# A helical minibinder against a DUF6916 domain-containing protein

## The starting design

The starting design was a 91-residue minibinder that laid its second and third helices across strands and loops of a DUF6916 domain-containing protein from Pseudomonadaceae. All structures and binding outcomes here were computed, not measured.

Target sequence: MNDVPSQADLQQALGQTWRLSWEGHPGVDVQLVEVSQGKAMNPRHQCYDAIFRQPAGVDLPQFSYTLHSPGEASWWVMLTPIGPDDDGARLLQAVFHTRTSAPRT

Starting binder sequence: SEEEKKKLAEFLEILKEVIKEVMKEAREEIEKAGVDEEDIEDFKKWAYEHVKRVIERMVKKDEDIDAETVRRIIKDLIKYLLRQVLRDVED

Predicted structure:
């Protein structure tokens, strides 16, 4: 696992079930419920985030997990708890901040 | 509430301290990566604002979170975000 998912990777699987795993544990199913463009630190960078909803009664801590897409792809990503949604399910946020592509000229 | 405001103020001071600490500890990595000084200053400002919003949510959700836990969470997050920026330059 050497890179981050693109915003397109996330958008294509919005609403679908993903999985979080870590060493010694097969993981927990989570639902990708939001993909948003954020404000990057400067114009040479981009920022986007993804919010995952955990199943009822699950409240995973901040940690770097293996994030498995519905397909075969997976990435090593830190997720931070950001509290419950309106229904009480606990949300996890992943933030991606990367350099934009170089100009093609 | 007043208690939430006091807690937030305390945690934001911790955030300022942690950013300074992380940047100091990562000094050699930053120099090796060759990151533009402007990008490092931009990162510090951005990280403060981003993590401030995370802290605001922690305080608002009525958890009895203590300063030691907040410091650890903030430090791990800022280190992760910094490494993401440094990795992009190296590639």
């Amino acid at each position: 696992m050497n890179d981050v998912p693109s915003q397109a990777d996330l958008q294509q699987a919005l609403g679908q079930t993903w999985r979080l795993s870590w060493e010694g544990h097969p993981g927990v199913d989570v639902q990708l419920v939001e993909v948003s463009q954020g404000k990057a630190m400067n114009p040479r960078h981009q920022c986007y985030d993804a919010i995952f909803r955990q199943p009822a009664g699950v409240d995973l801590p901040q940690f770097s997990y293996t994030l498995h897409s519905p397909g075969e792809a997976s990435w090593w990503v830190m997720l931070t708890p950001i509290g419950p949604d309106d229904d009480g399910a606990r949300l996890l946020q992943a933030v991606f901040h990367t350099r934009t592509s170089a100009p093609r000229t | 509430s007043e208690e939430e405001k006091k807690k937030l103020a305390e945690f934001l001071e911790i955030l300022k301290e942690v950013i300074k600490e992380v940047m100091k500890e990562a000094r050699e990595e930053i120099e090796k990566a060759g990151v533009d000084e402007e990008d490092i200053e931009d990162f510090k400002k951005w990280a403060y604002e981003h993590v401030k919003r995370v802290i605001e949510r922690m305080v608002k959700k009525d958890e009895d979170i203590d300063a030691e836990t907040v410091r650890r969470i903030i430090k791990d997050l800022i280190k992760y975000l910094l490494r993401q920026v440094l990795r992009d330059v190296e590639d």

On binder helix 2, Asp39, Asp42, Phe43 and Trp46 gathered around target Met41, with Asp39 also pairing with target Arg44 and Arg99. On helix 3, Leu77 and Tyr80 covered target Met78, while Gln84 and Asp88 hydrogen-bonded to the target backbone. Each mutant was made from the incumbent, the best design up to that point.

## Contacts along both helices

The first mutant carried glycine in place of Glu38, leucine for Phe43, aspartate for His50 and methionine for Tyr80. The originals respectively touched target Arg44 (faintly), Met41, Val95, and both Trp76 and Met78. Together, the changes were a predicted setback for binding. Asp50 hydrogen-bonded to target His97, but the binder shifted and lost packing against target Met41 and Trp76, which perhaps outweighed that gain.

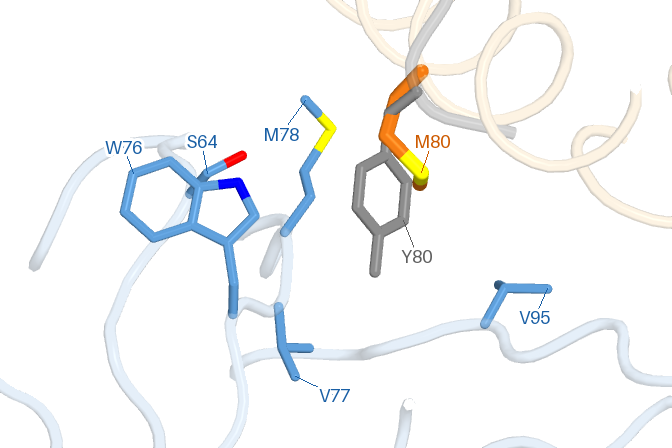
Methionine (orange) in place of binder Tyr80 (gray), with target residues including Trp76, Val77 and Met78 (blue). Here and below, any dashes link polar atoms that lie close in one sampled model; the text goes by what most predictions agree on, which may be fewer bonds.

Threonine in place of Leu77 and serine in place of Asp88 altered residues resting on target Met78 and on target Thr98 and Arg99, respectively. Affinity was estimated to exceed the incumbent's, and both changes were carried forward. Thr77 hydrogen-bonded to target Gln62, Ser88 kept the bond to target Arg99's backbone, and Tyr80 and Gln84 gained packing. The smaller side chains may have let helix 3 settle closer, although neither was tested alone.

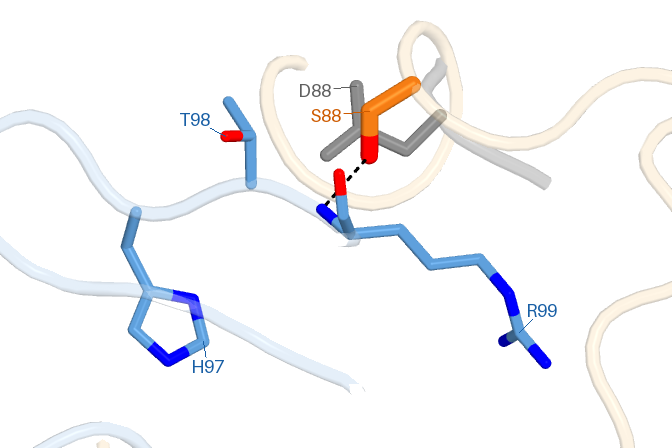
Serine in place of binder Asp88, with target His97, Thr98 and Arg99.

Histidine in place of Asp42 came with asparagine for Asp76. Asp42 had engaged target Met41, Asn42 and Arg44, whereas Asp76 grazed target Gln62 and Met78. The prediction flagged an affinity loss. Asn76 hydrogen-bonded to target Gln62, but His42 lacked the salt bridge to target Arg44 and Tyr80 lost contacts, both plausible costs.

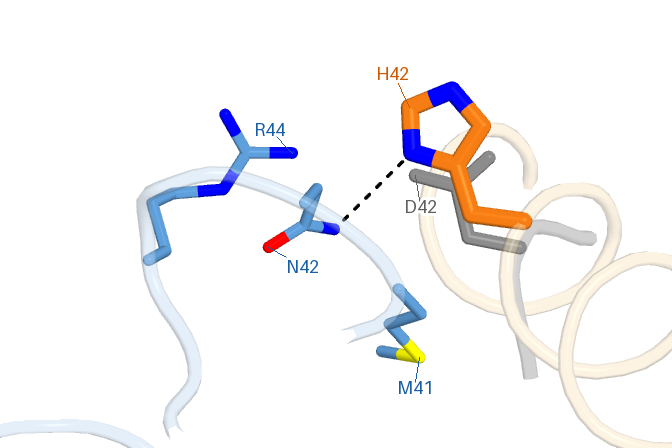
Histidine in place of binder Asp42, with target Met41, Asn42 and Arg44.

## Around the target's Met41 loop

Threonine in place of Asp39, the partner of target Arg44 and Arg99, accompanied glutamine for Tyr80, which spanned target Trp76 to Met78. Modelled binding weakened sharply. In a shifted pose, Thr39 only brushed target Met41 and Gln80 kept only target Met78, suggesting that charge pairing, aromatic coverage or both mattered.

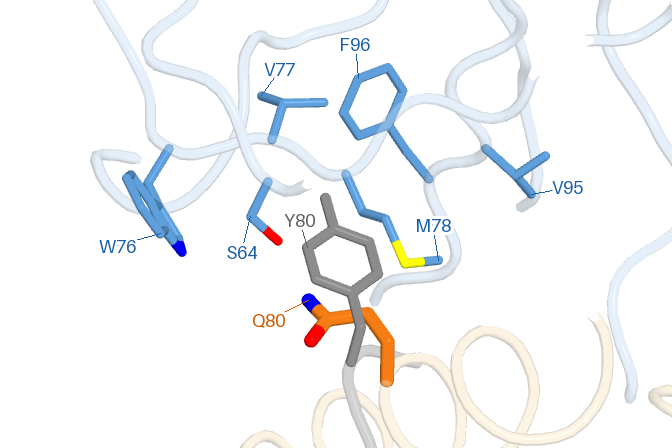
Glutamine in place of binder Tyr80, with target Trp76, Val77 and Met78.

Serine in place of the arginine-paired Asp39 was combined with methionine for Glu90, which had no lasting target contact. This mutant was expected to fall far behind the incumbent. Met90 remained unengaged, so the likelier cause was neutral Ser39, which lost the salt bridges and the hydrogen bond to target Asn42.

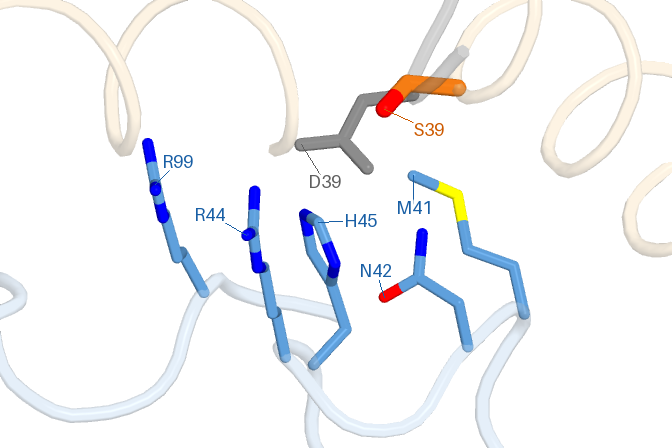
Serine in place of binder Asp39, with target Asn42, Arg44 and Arg99.

The next mutant had glutamine in place of Trp46, lysine for Arg87, phenylalanine for Val89 and leucine for Glu90. Trp46 had lain against target Ala40, Met41 and His97, Val89 had skimmed target Arg99, and the others lacked stable partners. The mutant was predicted to bind more weakly than the incumbent. Phe89 reached target Met41 and His45, but the binder moved. Gln46 kept the packing partners without tryptophan's hydrogen bond to target Lys39's backbone, a possible anchor.

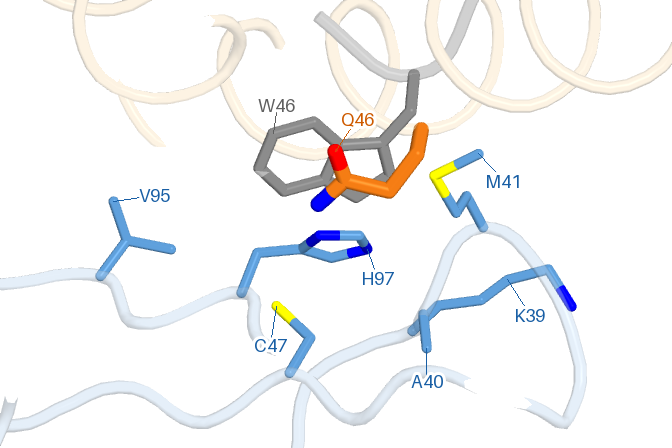
Glutamine in place of binder Trp46, with target Lys39, Ala40, Met41 and His97.

## The surfaces near target Arg44 and Gln62

Tryptophan in place of Glu38 joined valine for His50, phenylalanine for Asp76 and isoleucine for Val89. In the incumbent, Glu38 paired with target Arg44 and His50 met target Val95, while the others made glancing contacts. The combination was a large computed setback. Phe76 settled against target Gln62, Phe63 and Met78, but the binder shifted and polar links from positions 38, 39 and 42 broke. The added packing apparently could not compensate.

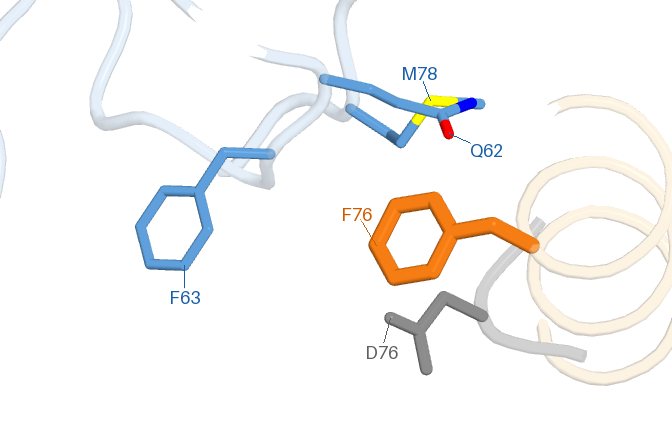
Phenylalanine in place of binder Asp76, with target Gln62, Phe63 and Met78.

Asparagine in place of Glu38 and glutamate for Asp39 changed two partners of target Arg44, alongside isoleucine for the lightly engaged Asp76 and alanine for the unengaged Arg87. Estimated affinity was far below the incumbent's. Glu39 preserved its salt bridges, but Asn38 disengaged, the pose changed and Tyr80 lost contacts. Keeping a negative charge at position 39 thus seemed insufficient by itself.

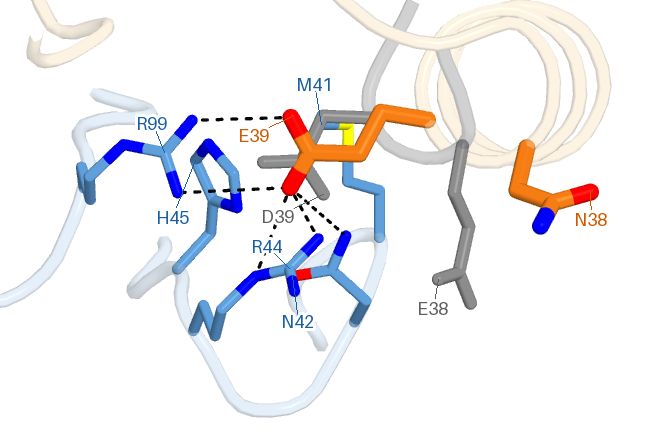
Glutamate and asparagine in place of binder Asp39 and Glu38, with target Asn42, Arg44 and Arg99.

Aspartate in place of Glu38, which bridged to target Arg44, was paired with lysine for the unengaged Arg87. A loss of affinity was flagged in the prediction. Lys87 only grazed target Met1, and the shorter Asp38 lost the bridge. That loss may have contributed, but the two effects were not separated.

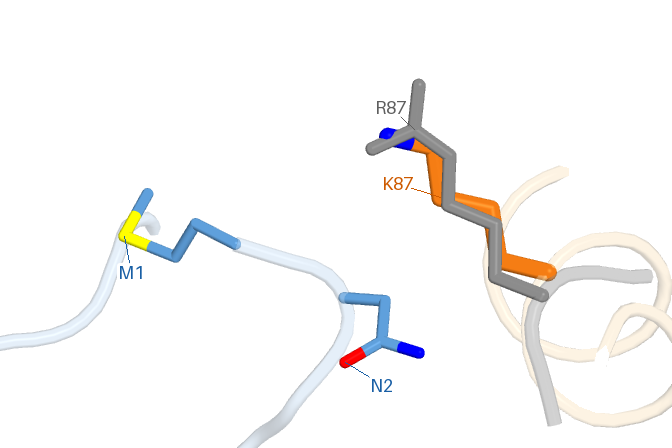
Lysine in place of binder Arg87, with target Met1 and Asn2.

Methionine in place of the same salt-bridging Glu38 came with threonine for the noncontacting Glu90. Predicted binding weakened. Neither new residue engaged the target, and Gln84 left target Val4, so the cost may have been shared between the helices.

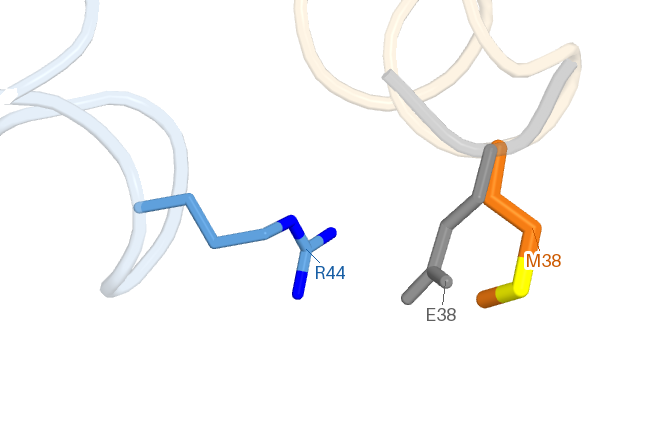
Methionine in place of binder Glu38, with target Arg44.

## The target strands and their flanking loops

Arginine in place of Glu38, opposite target Arg44, accompanied leucine for Tyr80, which covered target Trp76 to Met78. The mutant was expected to trail the incumbent by a wide margin. Arg38 brought like charges near each other, while Leu80 touched only target Met78 and lost the bond to its backbone. Either could explain the result.

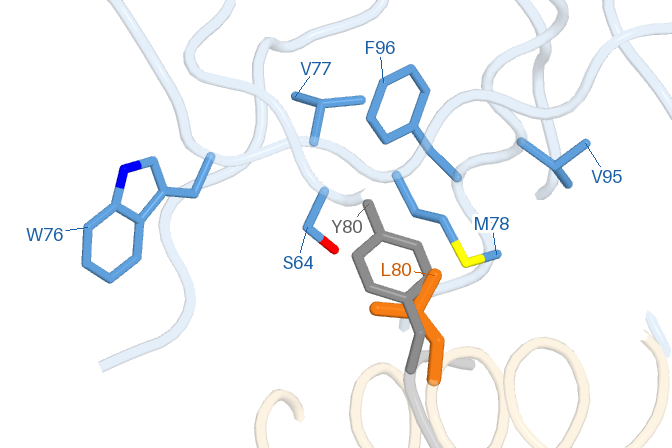
Leucine in place of binder Tyr80, with target Trp76, Val77 and Met78.

Methionine in place of the arginine-paired Asp39 was combined with isoleucine for Arg83, which leaned on target Trp76. Against the incumbent, this was modelled as much the weaker binder. Met39 retained only packing against target Met41, and Ile83 disengaged. Hydrophobic contact appeared to be a poor substitute for a carboxylate between two arginines.

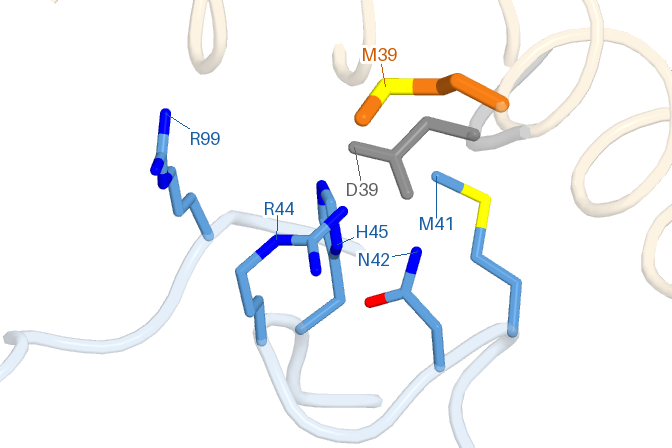
Methionine in place of binder Asp39, with target Met41, Arg44 and Arg99.

Leucine in place of Tyr80 returned with serine for Gln84, alanine for Val85 and lysine for Glu90. Tyr80 had bonded to the target backbone at Met78, and Gln84 at target Val95 and His97; Val85 touched lightly and Glu90 had no stable partner. These changes were a major predicted setback. The binder shifted, and of those bonds only Ser84's to target His97 remained. Ser88 also lost its contacts, suggesting that helix 3 had loosened.

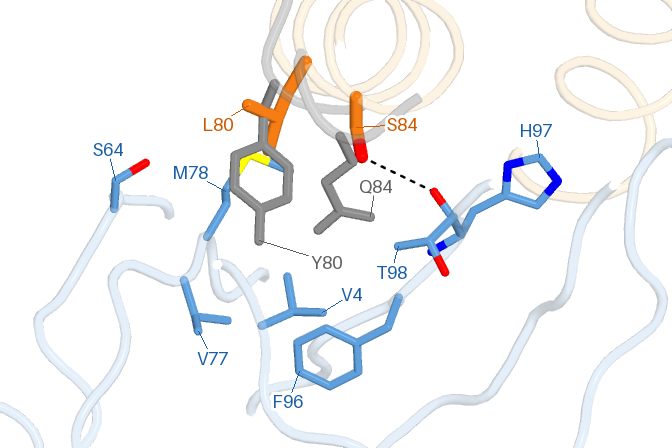
Leucine and serine in place of binder Tyr80 and Gln84, with target Val4, Met78 and His97.

Lysine in place of Asp42 joined serines for Thr77 and Arg83, and methionine for the unengaged Arg87. The first three had contacted target Arg44, Gln62 and Trp76, respectively. Affinity was estimated to be far lower than the incumbent's. Ser77 kept its hydrogen bond, but Ser83 disengaged and Lys42 lost the links to target Asn42 and Arg44. A positive charge probably suited this basic loop poorly.

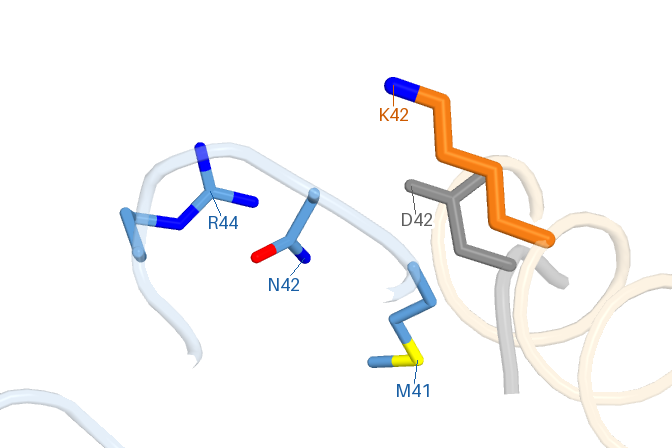
Lysine in place of binder Asp42, with target Met41, Asn42 and Arg44.

Glutamine in place of Trp46 and histidine for Gln84 changed residues bonded to the target backbone, the former at Lys39 and the latter at Val95 and His97. The prediction flagged a large affinity loss. Gln46 retained its packing partners, His84 only skimmed target His97, and the binder moved. The missing backbone bonds may have helped to position both helices.

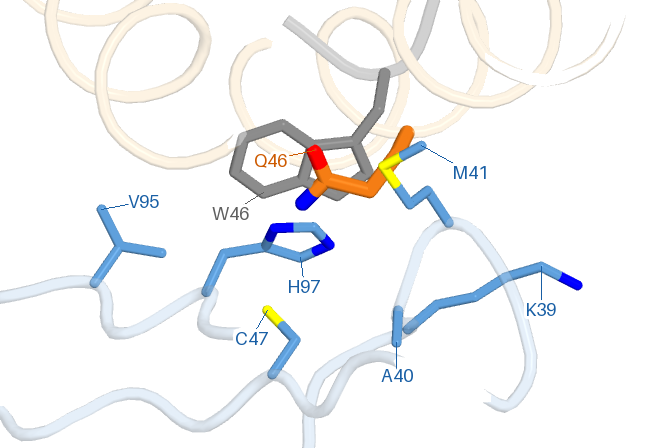
Glutamine in place of binder Trp46, with target Lys39, Met41 and His97.

Methionine in place of Tyr80 and leucine for Gln84 altered the residues bonded to target Met78, Val95 and His97. With this pair, computed binding weakened. Met80 still lay against target Met78, while Leu84 made only glancing contacts. These nonpolar side chains did not reproduce the backbone hydrogen bonds, a likely cost.

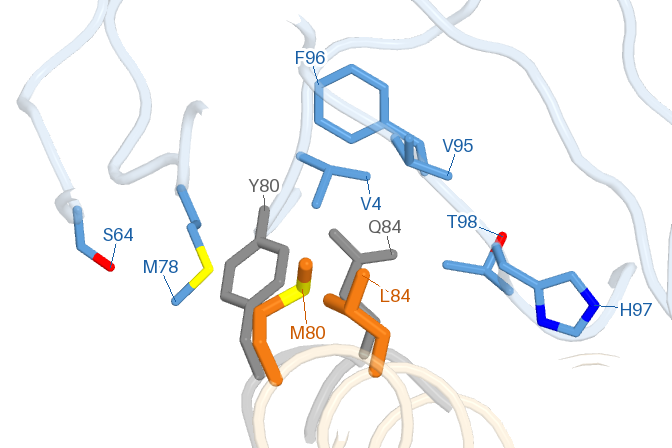
Methionine and leucine in place of binder Tyr80 and Gln84, with target Met78, Val95 and His97.

Lysine in place of Glu38 came with alanines for Arg53 and Thr77, and methionine for Gln84. Arg53 had no stable partner, while the others made polar links to target Arg44, Gln62 and the backbone, respectively. The mutant was expected to come out behind the incumbent. Ala77 met target Met78 and Met84 met target Val4, Phe96 and His97, but this packing apparently did not repay the lost polar links.

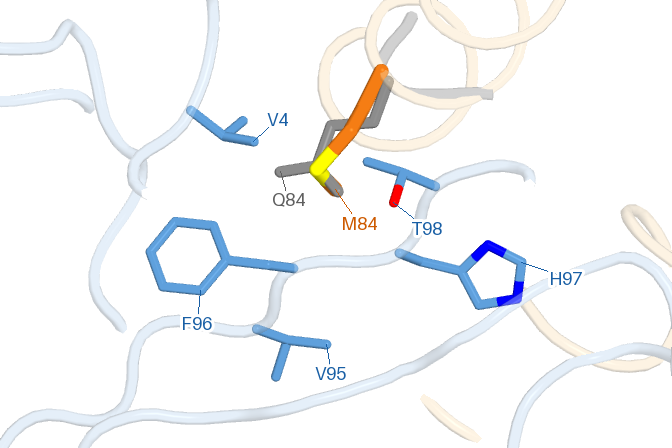
Methionine in place of binder Gln84, with target Val4, Phe96 and His97.

Aspartate in place of Glu38 was combined with asparagine for Lys61, serine for Val89 and lysine for the noncontacting Glu90. Glu38 had paired with target Arg44, Lys61 sat near target Arg90, and Val89 grazed target Arg99. This mutant was predicted to be the stronger binder and became the incumbent. Asn61 brushed target Ile82 and Gly83, Val85 settled against target His45, and contacts at positions 89 and 90 were unchanged. Relieving repulsion from target Arg90 may have outweighed Asp38's missing salt bridge, although no change was isolated.

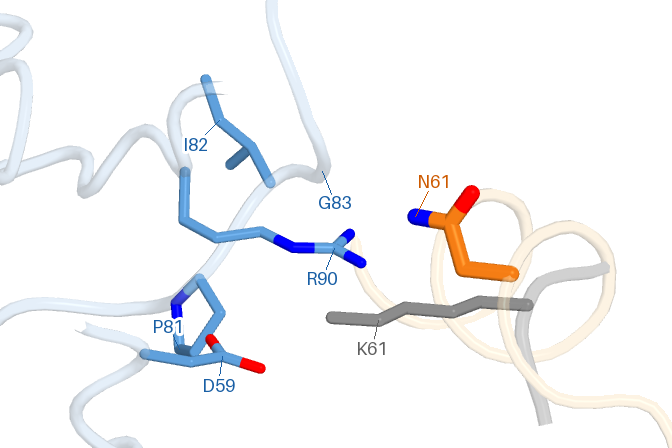
Asparagine in place of binder Lys61, with target Ile82, Gly83 and Arg90.

## The whole interface

That mutant was the best design overall, with predicted binding far better than the starting design's. It carried Asp38, Asn61, Thr77, Ser88, Ser89 and Lys90 as its changes.

Final binder sequence: SEEEKKKLAEFLEILKEVIKEVMKEAREEIEKAGVDEDDIEDFKKWAYEHVKRVIERMVKNDEDIDAETVRRIIKDTIKYLLRQVLRSSKD

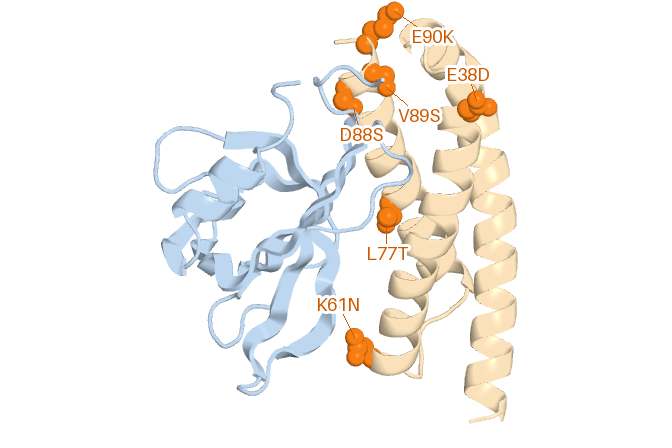
The final complex, with the target pale blue, the binder pale orange and side chains that differ from the start as orange spheres.

On binder helix 2, the predictions favored aspartates at positions 39 and 42, facing target Asn42 and Arg44, with Asp39 also reaching target Arg99. They favored tryptophan at position 46, where one side chain both covered target Met41 and bonded to the backbone of target Lys39. On helix 3, they favored Tyr80 and Gln84, which likewise combined packing with hydrogen bonds to the target backbone, together with small hydroxyl-bearing residues at positions 77 and 88.

Because every mutant combined changes, these preferences remained inferences. The salt bridge from binder position 38 appeared dispensable in at least one combination. The predictions argued against removing the acids at positions 39 and 42, placing positive charges beside target Arg44 or Arg90, and trading hydrogen bonds to the target backbone for hydrophobic contact alone.